Engineer: The target is a KTSC domain-containing protein from a Lentisphaerota bacterium, possibly just one domain of it: MHPVESSLIAKAGYDAETQTLAIQLVNSSDVYNYQGVPQDIYDGFLAAESKGSYYVSTIKAKYPALKSE

The starting binder is an antibody Fv: VH: QVQLVQSGAEVKKPGASVKVSCKASGYTFTNAQISWVRQAPGQGIEWMGWIFLDDGLTNYAQKVQGRVTMTTDRSTSTAYMDLRSLRSDDTAVYYCARYSDRYDDDSKNLIAKQVWGQGTTVTVSS VL: DVVMTQSPLSLPVTLGQPASISCRSSQSLLEPDLGNDLNWFQQRPGQSPRRLIYKGSTRDSGVPDRFSGSGSGTDFTLKISRVEAEDVGFYYCMQDYQTPYTFGGGTKVEIK

Folding the sequences together gives this model.
Amino acid sequence: MHPVESSLIAKAGYDAETQTLAIQLVNSSDVYNYQGVPQDIYDGFLAAESKGSYYVSTIKAKYPALKSE
Amino acid sequence: QVQLVQSGAEVKKPGASVKVSCKASGYTFTNAQISWVRQAPGQGIEWMGWIFLDDGLTNYAQKVQGRVTMTTDRSTSTAYMDLRSLRSDDTAVYYCARYSDRYDDDSKNLIAKQVWGQGTTVTVSS
Amino acid sequence: DVVMTQSPLSLPVTLGQPASISCRSSQSLLEPDLGNDLNWFQQRPGQSPRRLIYKGSTRDSGVPDRFSGSGSGTDFTLKISRVEAEDVGFYYCMQDYQTPYTFGGGTKVEIK
């Protein structure tokens, strides 16, 4: 997982083989592992001007997550 | 101002299909979810599923899984809900609703906007 | 599925008096960084539903301040501080924490 520049998101990581996008928010030690996330969605997240806004509108809204710590 | 205008009322026989349309006007038809719900006469509200306008990703309620198909036509800014193998208990008012969630970095707040169609009455009777 | 239980089912109120509607979910709706995924809807007779409250306590645009939402986790309340004639209708809670999204059974508010 890598740090990202965002007011909402602290870290993100992507595994293309499992299509799993891991997200950690700034005020939580929990990691949300979003399932079935296509590569082009992750690429859009990386390129977004606001990663927090992209996360809420596109990742969180579309894909189920498994929580881990 | 965004409006969602739905197709007119339908009367169907059991076993038939119905396709309800939901046309967006006054707004771009991108990066938003269209949810479909229904309300049987004198009953509460039941969620049927959603479709995302940008890529067509869908999620259907288990109760209607296998009988429902949701689609979009970006050229006409229209979402569709097709319900097959109709039964009398599918008699309801069907609503579309447009959701858009946005996180505002400056205020650090979630902003959620929602617009509803006027409803489409579908009556299934023999 | 997340079960949403509303009470009361019927709520006769006197004009100008407060009203309170309860909603309970079968599991927590709290997202620690983003709040509670609990919504309140109003449906006036013959109309489409209208969202009043989202995220448990945030009033939607154009909703009068006599409507307020409170609670967290599994227990939520919608309050109308002074009921007006236009408030007659059905009220529903709804969770958008996980699919399938589910609604409470509804509460009919009517003037006695």

Where does it sit?

Analyst: It covers the target's helical stretch from Gly52 to Lys62, with nearby Ser7, Leu8 and Leu25. VH Asp54 and VH Asp55 form salt bridges with Lys62, VL Glu31 pairs with Lys60, and VH Tyr103 lies against Leu8, Gly52 and Val56. Binder residues always carry VH or VL, numbered sequentially along each chain; the rest are the target's. All structures and outcomes here are computed, with no experimental confirmation.

Engineer: Could you tell me whether VH D101N, VH Y103R and VL D33I tend to improve or spoil binding?

Analyst: They are predicted to spoil it badly. VH Tyr103 gives up its packed ring and the hydroxyl that bonds to Ser7. Beforehand, VL Asp33 rests against Leu25 and Asn27, and VH Asp101 grazes Val56 and Ser57. The mutant has no reliable pose, so the cause stays open.

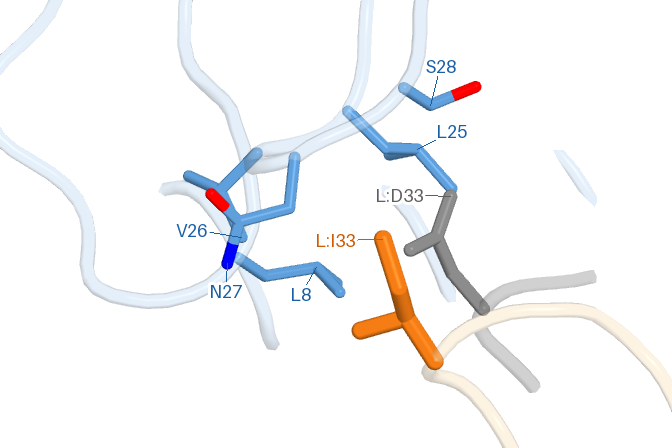
VL D33I near Leu8, Leu25 and Asn27, with the old side chain gray, the new one orange and target residues blue. Here and below, any dashes link polar atoms that lie close in one sampled model; the discussion ignores those that don't recur across predictions.

Engineer: True or false: VH L57K, VH D101V and VL E31M would cost some binding.

Analyst: False; predicted binding rises greatly, and this becomes the working design. VH Val101 settles against Val56 and Ser57, which aspartate only grazes. VL Met31 trades a salt bridge for packing against Tyr32 and Lys60, while VL Asp37 takes over pairing with that lysine. VH Lys57 keeps leucine's contacts with Lys62 and Tyr63. Elsewhere, VL Leu34 reaches Leu25, and VH Tyr103 adds a backbone hydrogen bond to Ser53. Replacing two acids with nonpolar groups plausibly makes this surface cheaper to bury, though no mutation is isolated.

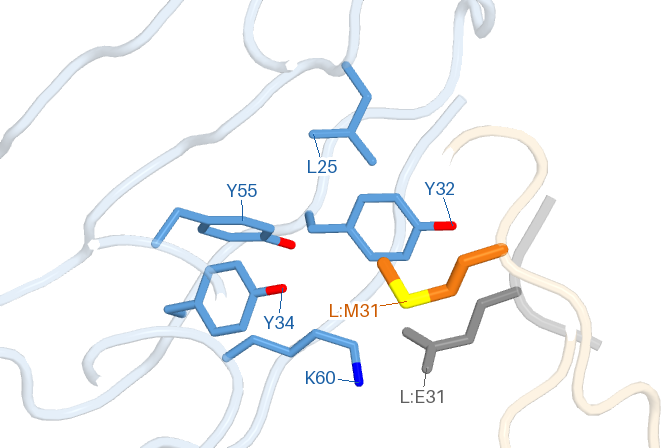
VL E31M beside target Leu25, Tyr32 and Lys60.

Engineer: Does the antibody bind better with VH Y103W and VL D33P?

Analyst: No, far worse in the prediction. Tryptophan enlarges the ring facing Leu8 and Gly52, and proline removes the aspartate that hydrogen-bonds to Asn27 in the working design. Without a trustworthy pose, neither can be singled out.

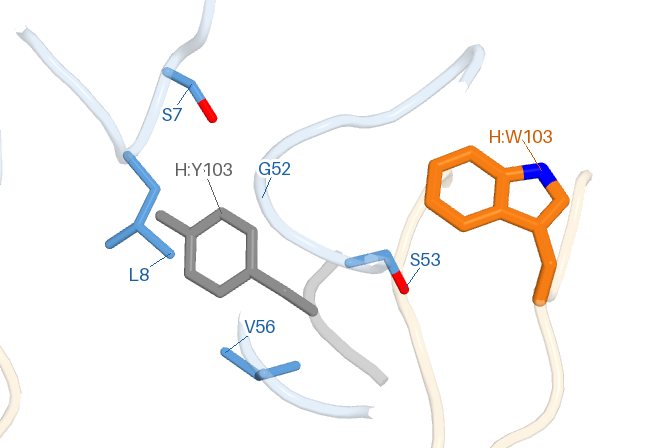
VH Y103W overlaid on the earlier pose, near target Ser7, Leu8 and Val56.

Engineer: Is binding enhanced by VH Y103W, VH L110Y and VL D33P together?

Analyst: No, it is predicted to be greatly diminished. Adding tyrosine where VH Leu110 meets Val56 does not rescue the previous pair, and the new contacts again cannot be placed.

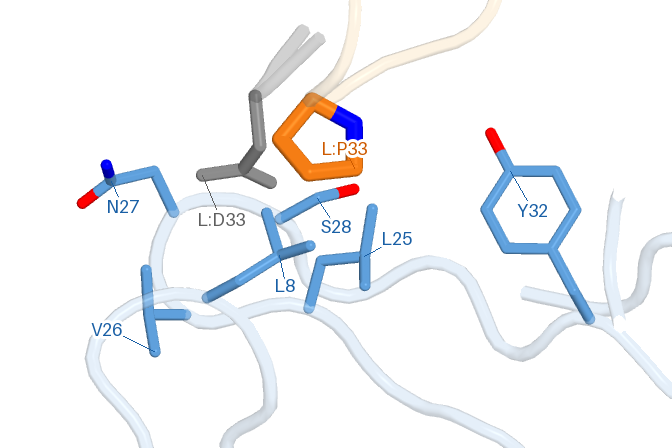
VL D33P overlaid on the earlier pose, near target Leu25, Val26 and Asn27.

Engineer: Describe the binding consequence of VH Y103W, VH L110Y and VH A112S.

Analyst: Improvement, as modelled, and all three join the working design. VH Trp103 keeps tyrosine's contacts with Leu8, Gly52 and Ser53, lets go of Val56, and hydrogen-bonds to Ser7. VH Tyr110 covers Val56 as leucine does, and VH Lys108 now meets Ser7. VH position 112 makes no lasting contact either way. An indole offers a broad face and a hydrogen-bond donor, which may suit this mixed patch, but the gain belongs to the trio.

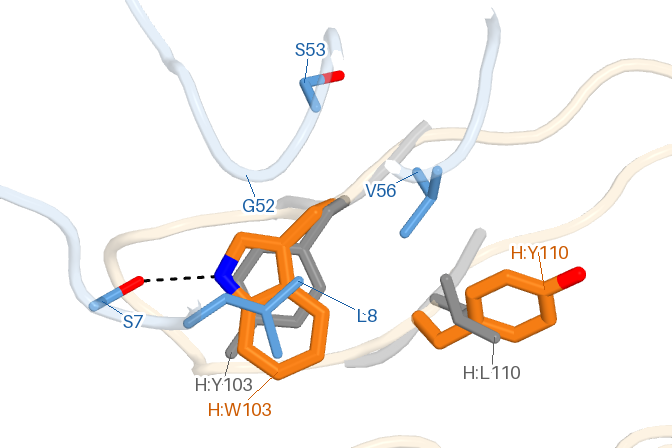
VH Y103W and VH L110Y with target Ser7, Leu8, Ser53 and Val56.

Engineer: Predict the consequence of VL D33N, VL L34M and VL D37R for engagement.

Analyst: Probably much weaker engagement, with no dependable pose. The mutations alter the partner of Asn27, the leucine nestled among Leu8, Leu25, Val56 and Lys60, and the acid paired with Lys60. Arginine might repel that lysine.

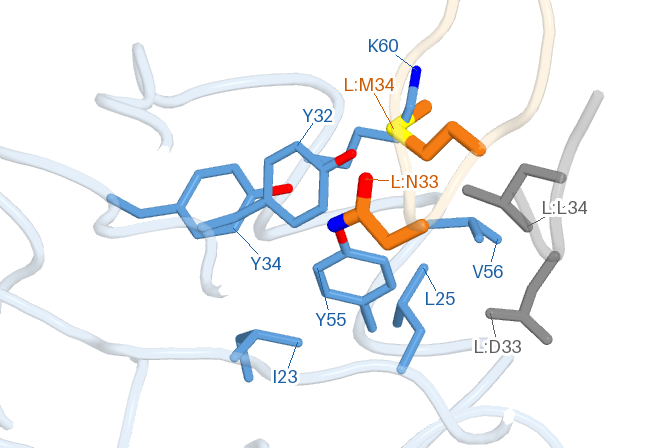
VL D33N and VL L34M overlaid on the earlier pose, near target Leu25, Val56 and Lys60.

Engineer: Do VH R102Q and VL D37Y tend to improve binding or spoil it?

Analyst: They are expected to spoil it severely. VH Arg102 only brushes Ser53 and Val56, so losing the salt bridge from VL Asp37 to Lys60 seems the likelier cause. The mutant's placement is too uncertain to confirm that.

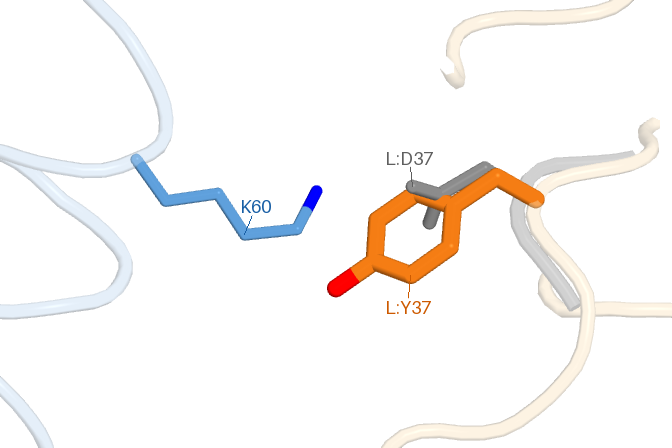
VL D37Y overlaid on the earlier pose, beside target Lys60.

Engineer: True or false: VH D55Y, VH R102V and VL D33F would sacrifice some binding.

Analyst: True, much of the predicted binding is lost, and no clear pose emerges. Bulky rings replace the small acids that engage Lys62 and Asn27, which could both remove polar bonds and crowd the site. The share of VH R102V is unknown.

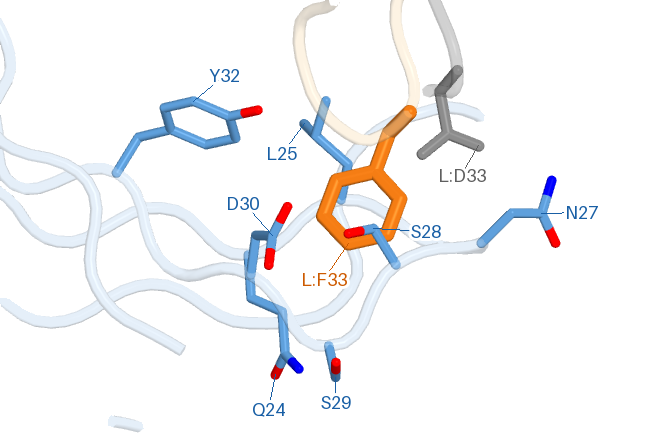
VL D33F overlaid on the earlier pose, near target Leu25, Asn27 and Tyr32.

Engineer: Is binding better with VH R102Y, VH W103Y and VH K113M?

Analyst: No, it is computed to be worse. VH Tyr103 still bonds to Ser7 and regains Val56, but lacks the backbone hydrogen bond to Ser53. VH Tyr102 loses arginine's glancing contacts, VH position 113 stays off the target, and VL Leu34 leaves Leu25. Tyrosine makes that Ser53 bond in an earlier design, so the loss may reflect how the whole loop sits.

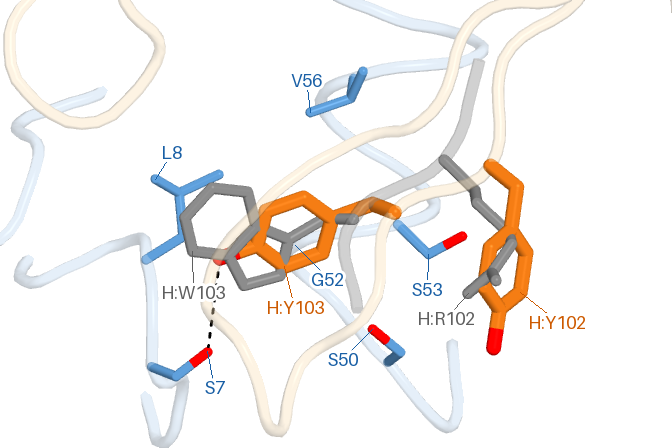
VH W103Y and VH R102Y with target Ser7, Leu8, Ser53 and Val56.

Engineer: Do VH F52Q, VH W103T and VL Y101V enhance binding?

Analyst: No, predicted binding is sharply diminished, and the antibody repositions. VH Thr103 touches Ser53 and Val56 but misses Ser7, Leu8 and Gly52, presumably being too small to span them. VH Gln52 bonds to the backbone of Lys62, but neither it nor VL Val101 retains contact with Ala61. VH Asp55 loses its salt bridge and VH Lys57 its packing. New contacts with Lys62, Tyr63 and Pro64 apparently do not compensate.

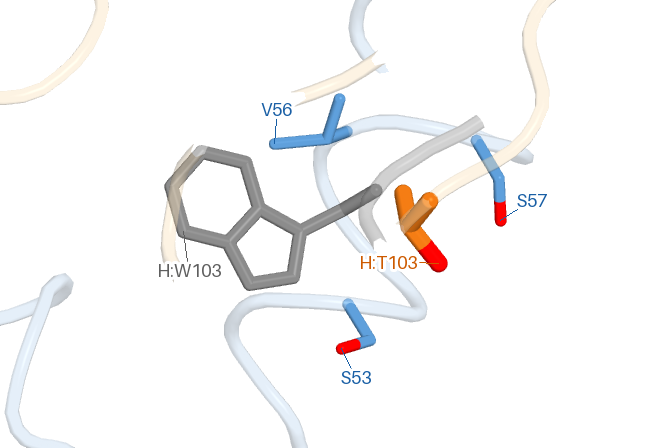
VH W103T near target Ser53, Val56 and Ser57, with the old binder overlaid on the new pose.

Engineer: What follows for binding from VH D105S, VL M31F and VL Y97I?

Analyst: Decline, predicted to be steep. VH Asp105 hydrogen-bonds to Ser7 and Ser50, whereas the shorter serine scarcely reaches Ser7. VL Phe31 adds Leu25 to methionine's contacts, but VL Leu34 loses it, and VH Lys108 leaves Ser7. VL Ile97 drops a faint contact with Tyr32. The missing hydrogen bonds are a plausible contributor.

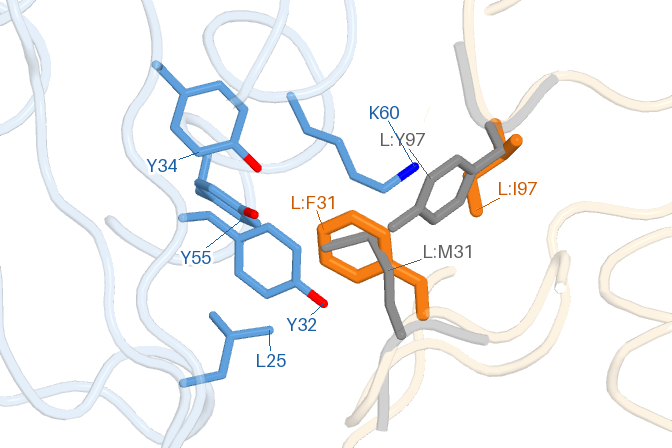
VL M31F and VL Y97I with target Leu25, Tyr32 and Lys60.

Engineer: What do you predict for engagement with VH W103R, VH K108R and VL Y97W?

Analyst: Probably far weaker engagement. VH Arg103 reaches tryptophan's partners but lacks the backbone bond to Ser53, and a flexible charged chain may cover this patch less well than a ring. VH Arg108 only skims Ser7 and Asn27, and VL Trp97 loses the light touch on Tyr32. VL Asp33 and VL Leu34 both leave Leu25, the former also losing its bond to the Asn27 backbone.

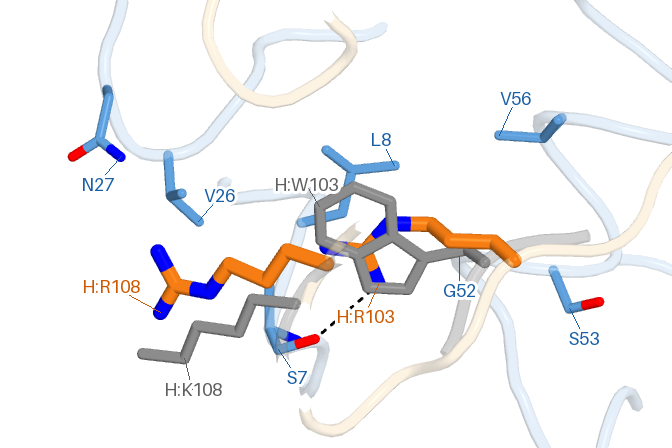
VH W103R and VH K108R with target Ser7, Leu8, Asn27 and Ser53.

Engineer: Would you expect VH K108R with VL L34F to improve or spoil binding?

Analyst: To spoil it greatly, by the prediction. Both keep the old contacts, while VH Arg108 adds a hydrogen bond to the Ser7 backbone and VL Phe34 reaches Tyr55. The contacts do not explain the loss; touching more need not mean fitting better.

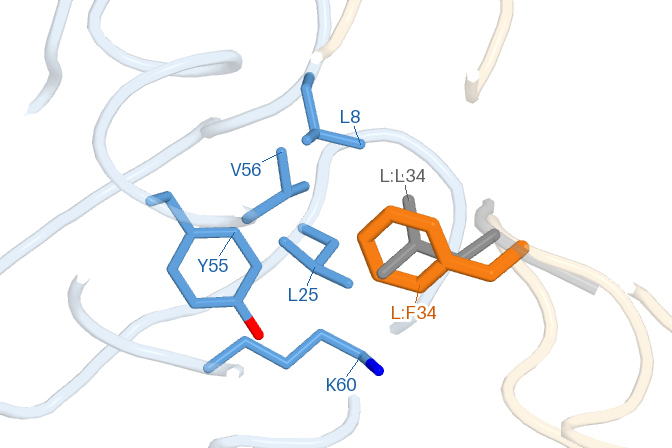
VL L34F among target Leu8, Leu25, Tyr55, Val56 and Lys60.

Engineer: True or false: VH K57R with VL L34F would cost binding.

Analyst: True, the modelled loss is large, and the pose is unresolved. VH Lys57 lies along Lys62 and Tyr63, where arginine may fit differently. Still, this mutant shares VL L34F with the previous one, hinting that a rigid ring suits leucine's niche poorly.

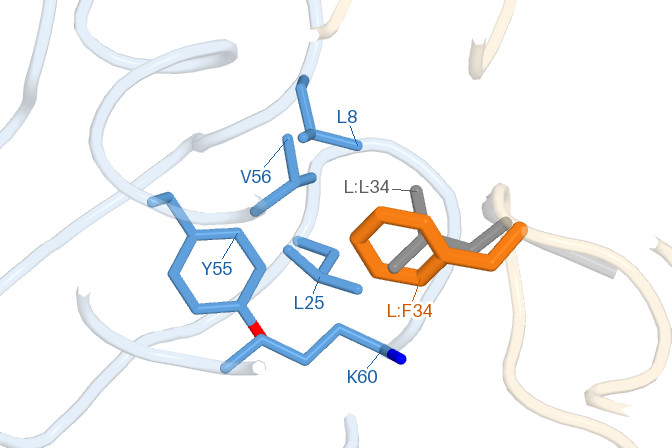
VL L34F with target Leu25, Tyr55 and Lys60.

Engineer: Does it bind better with VH D54R, VH R102L and VH Y110F?

Analyst: No, it is predicted to be far worse, with no credible pose. Reversing the charge of VH Asp54 could turn attraction to Lys62 into repulsion. The other mutations remove a charge and a hydroxyl near Val56, and their effects cannot be separated.

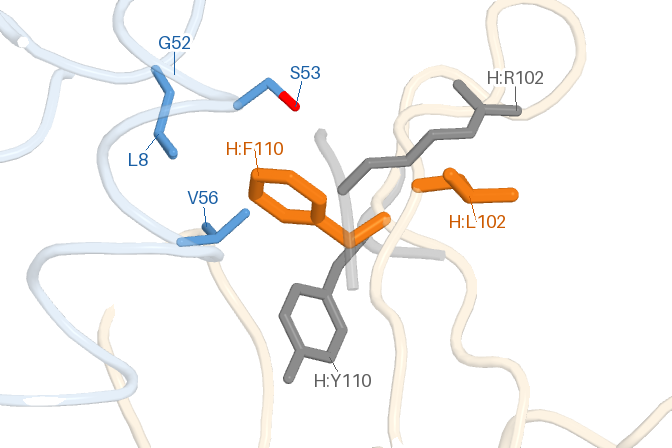
VH Y110F and VH R102L overlaid on the earlier pose, near target Ser53 and Val56.

Engineer: Is binding enhanced by VH Y99K and VL D33P?

Analyst: Yes, predicted binding is enhanced, and both are kept. VL Pro33 exchanges the hydrogen bonds to Asn27 for packing against Leu8 and Val26 while retaining Leu25, a reasonable setting for a compact nonpolar ring. VH position 99 has no stable target contact before or after. Yet the earlier mutant combining VH Y103W, VH L110Y and VL D33P fares badly, and it lacks only VH A112S and VH Y99K. These may act indirectly, perhaps through loop shape, though the contacts do not show how.

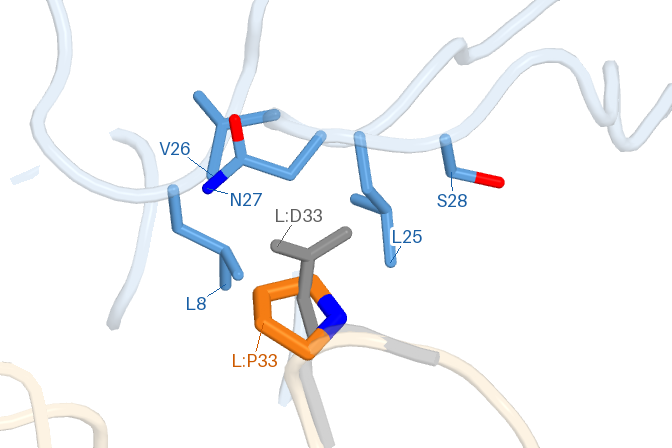
VL D33P beside target Leu8, Leu25, Val26 and Asn27.

Engineer: Which design is best overall?

Analyst: This one, predicted to bind far better than the start. It carries L57K, Y99K, D101V, Y103W, L110Y and A112S in VH, and E31M and D33P in VL: VH: QVQLVQSGAEVKKPGASVKVSCKASGYTFTNAQISWVRQAPGQGIEWMGWIFLDDGKTNYAQKVQGRVTMTTDRSTSTAYMDLRSLRSDDTAVYYCARKSVRWDDDSKNYISKQVWGQGTTVTVSS VL: DVVMTQSPLSLPVTLGQPASISCRSSQSLLMPPLGNDLNWFQQRPGQSPRRLIYKGSTRDSGVPDRFSGSGSGTDFTLKISRVEAEDVGFYYCMQDYQTPYTFGGGTKVEIK

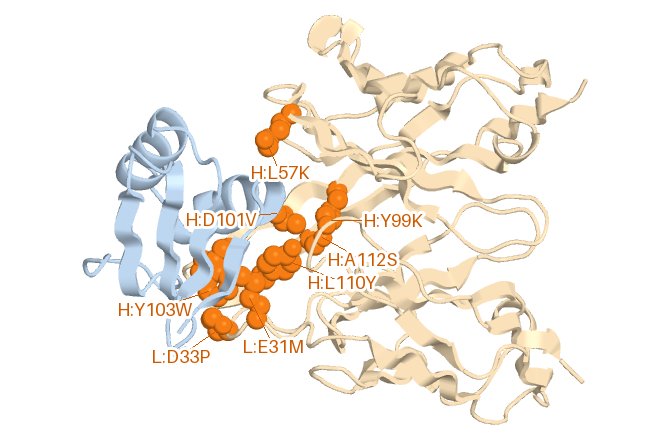
The whole final complex, with the target pale blue, the binder pale orange and side chains that differ from the start as orange spheres.

Engineer: What does this target want from a binder?

Analyst: The predictions favor nonpolar cover flanked by acids. Over Leu8 and the helix, they favor a large aromatic at VH 103, supported by VH Val101 and VH Tyr110 against Val56. Around Leu25, they favor the moderately sized VL Met31 and VL Leu34, with VL Pro33 in a suitable VH background. VH Asp54 and VH Asp55 pair with Lys62, which VH Trp50, VH Phe52 and VH Lys57 surround, while VL Asp37 pairs with Lys60 and VH Asp105 bonds to Ser7 and Ser50.

They disfavor mutants that remove or reverse those acids, put arginine or threonine at VH 103, or place phenylalanine at VL 31, 33 or 34. Every mutant combines mutations, so each preference is an inference that may change with its neighbors.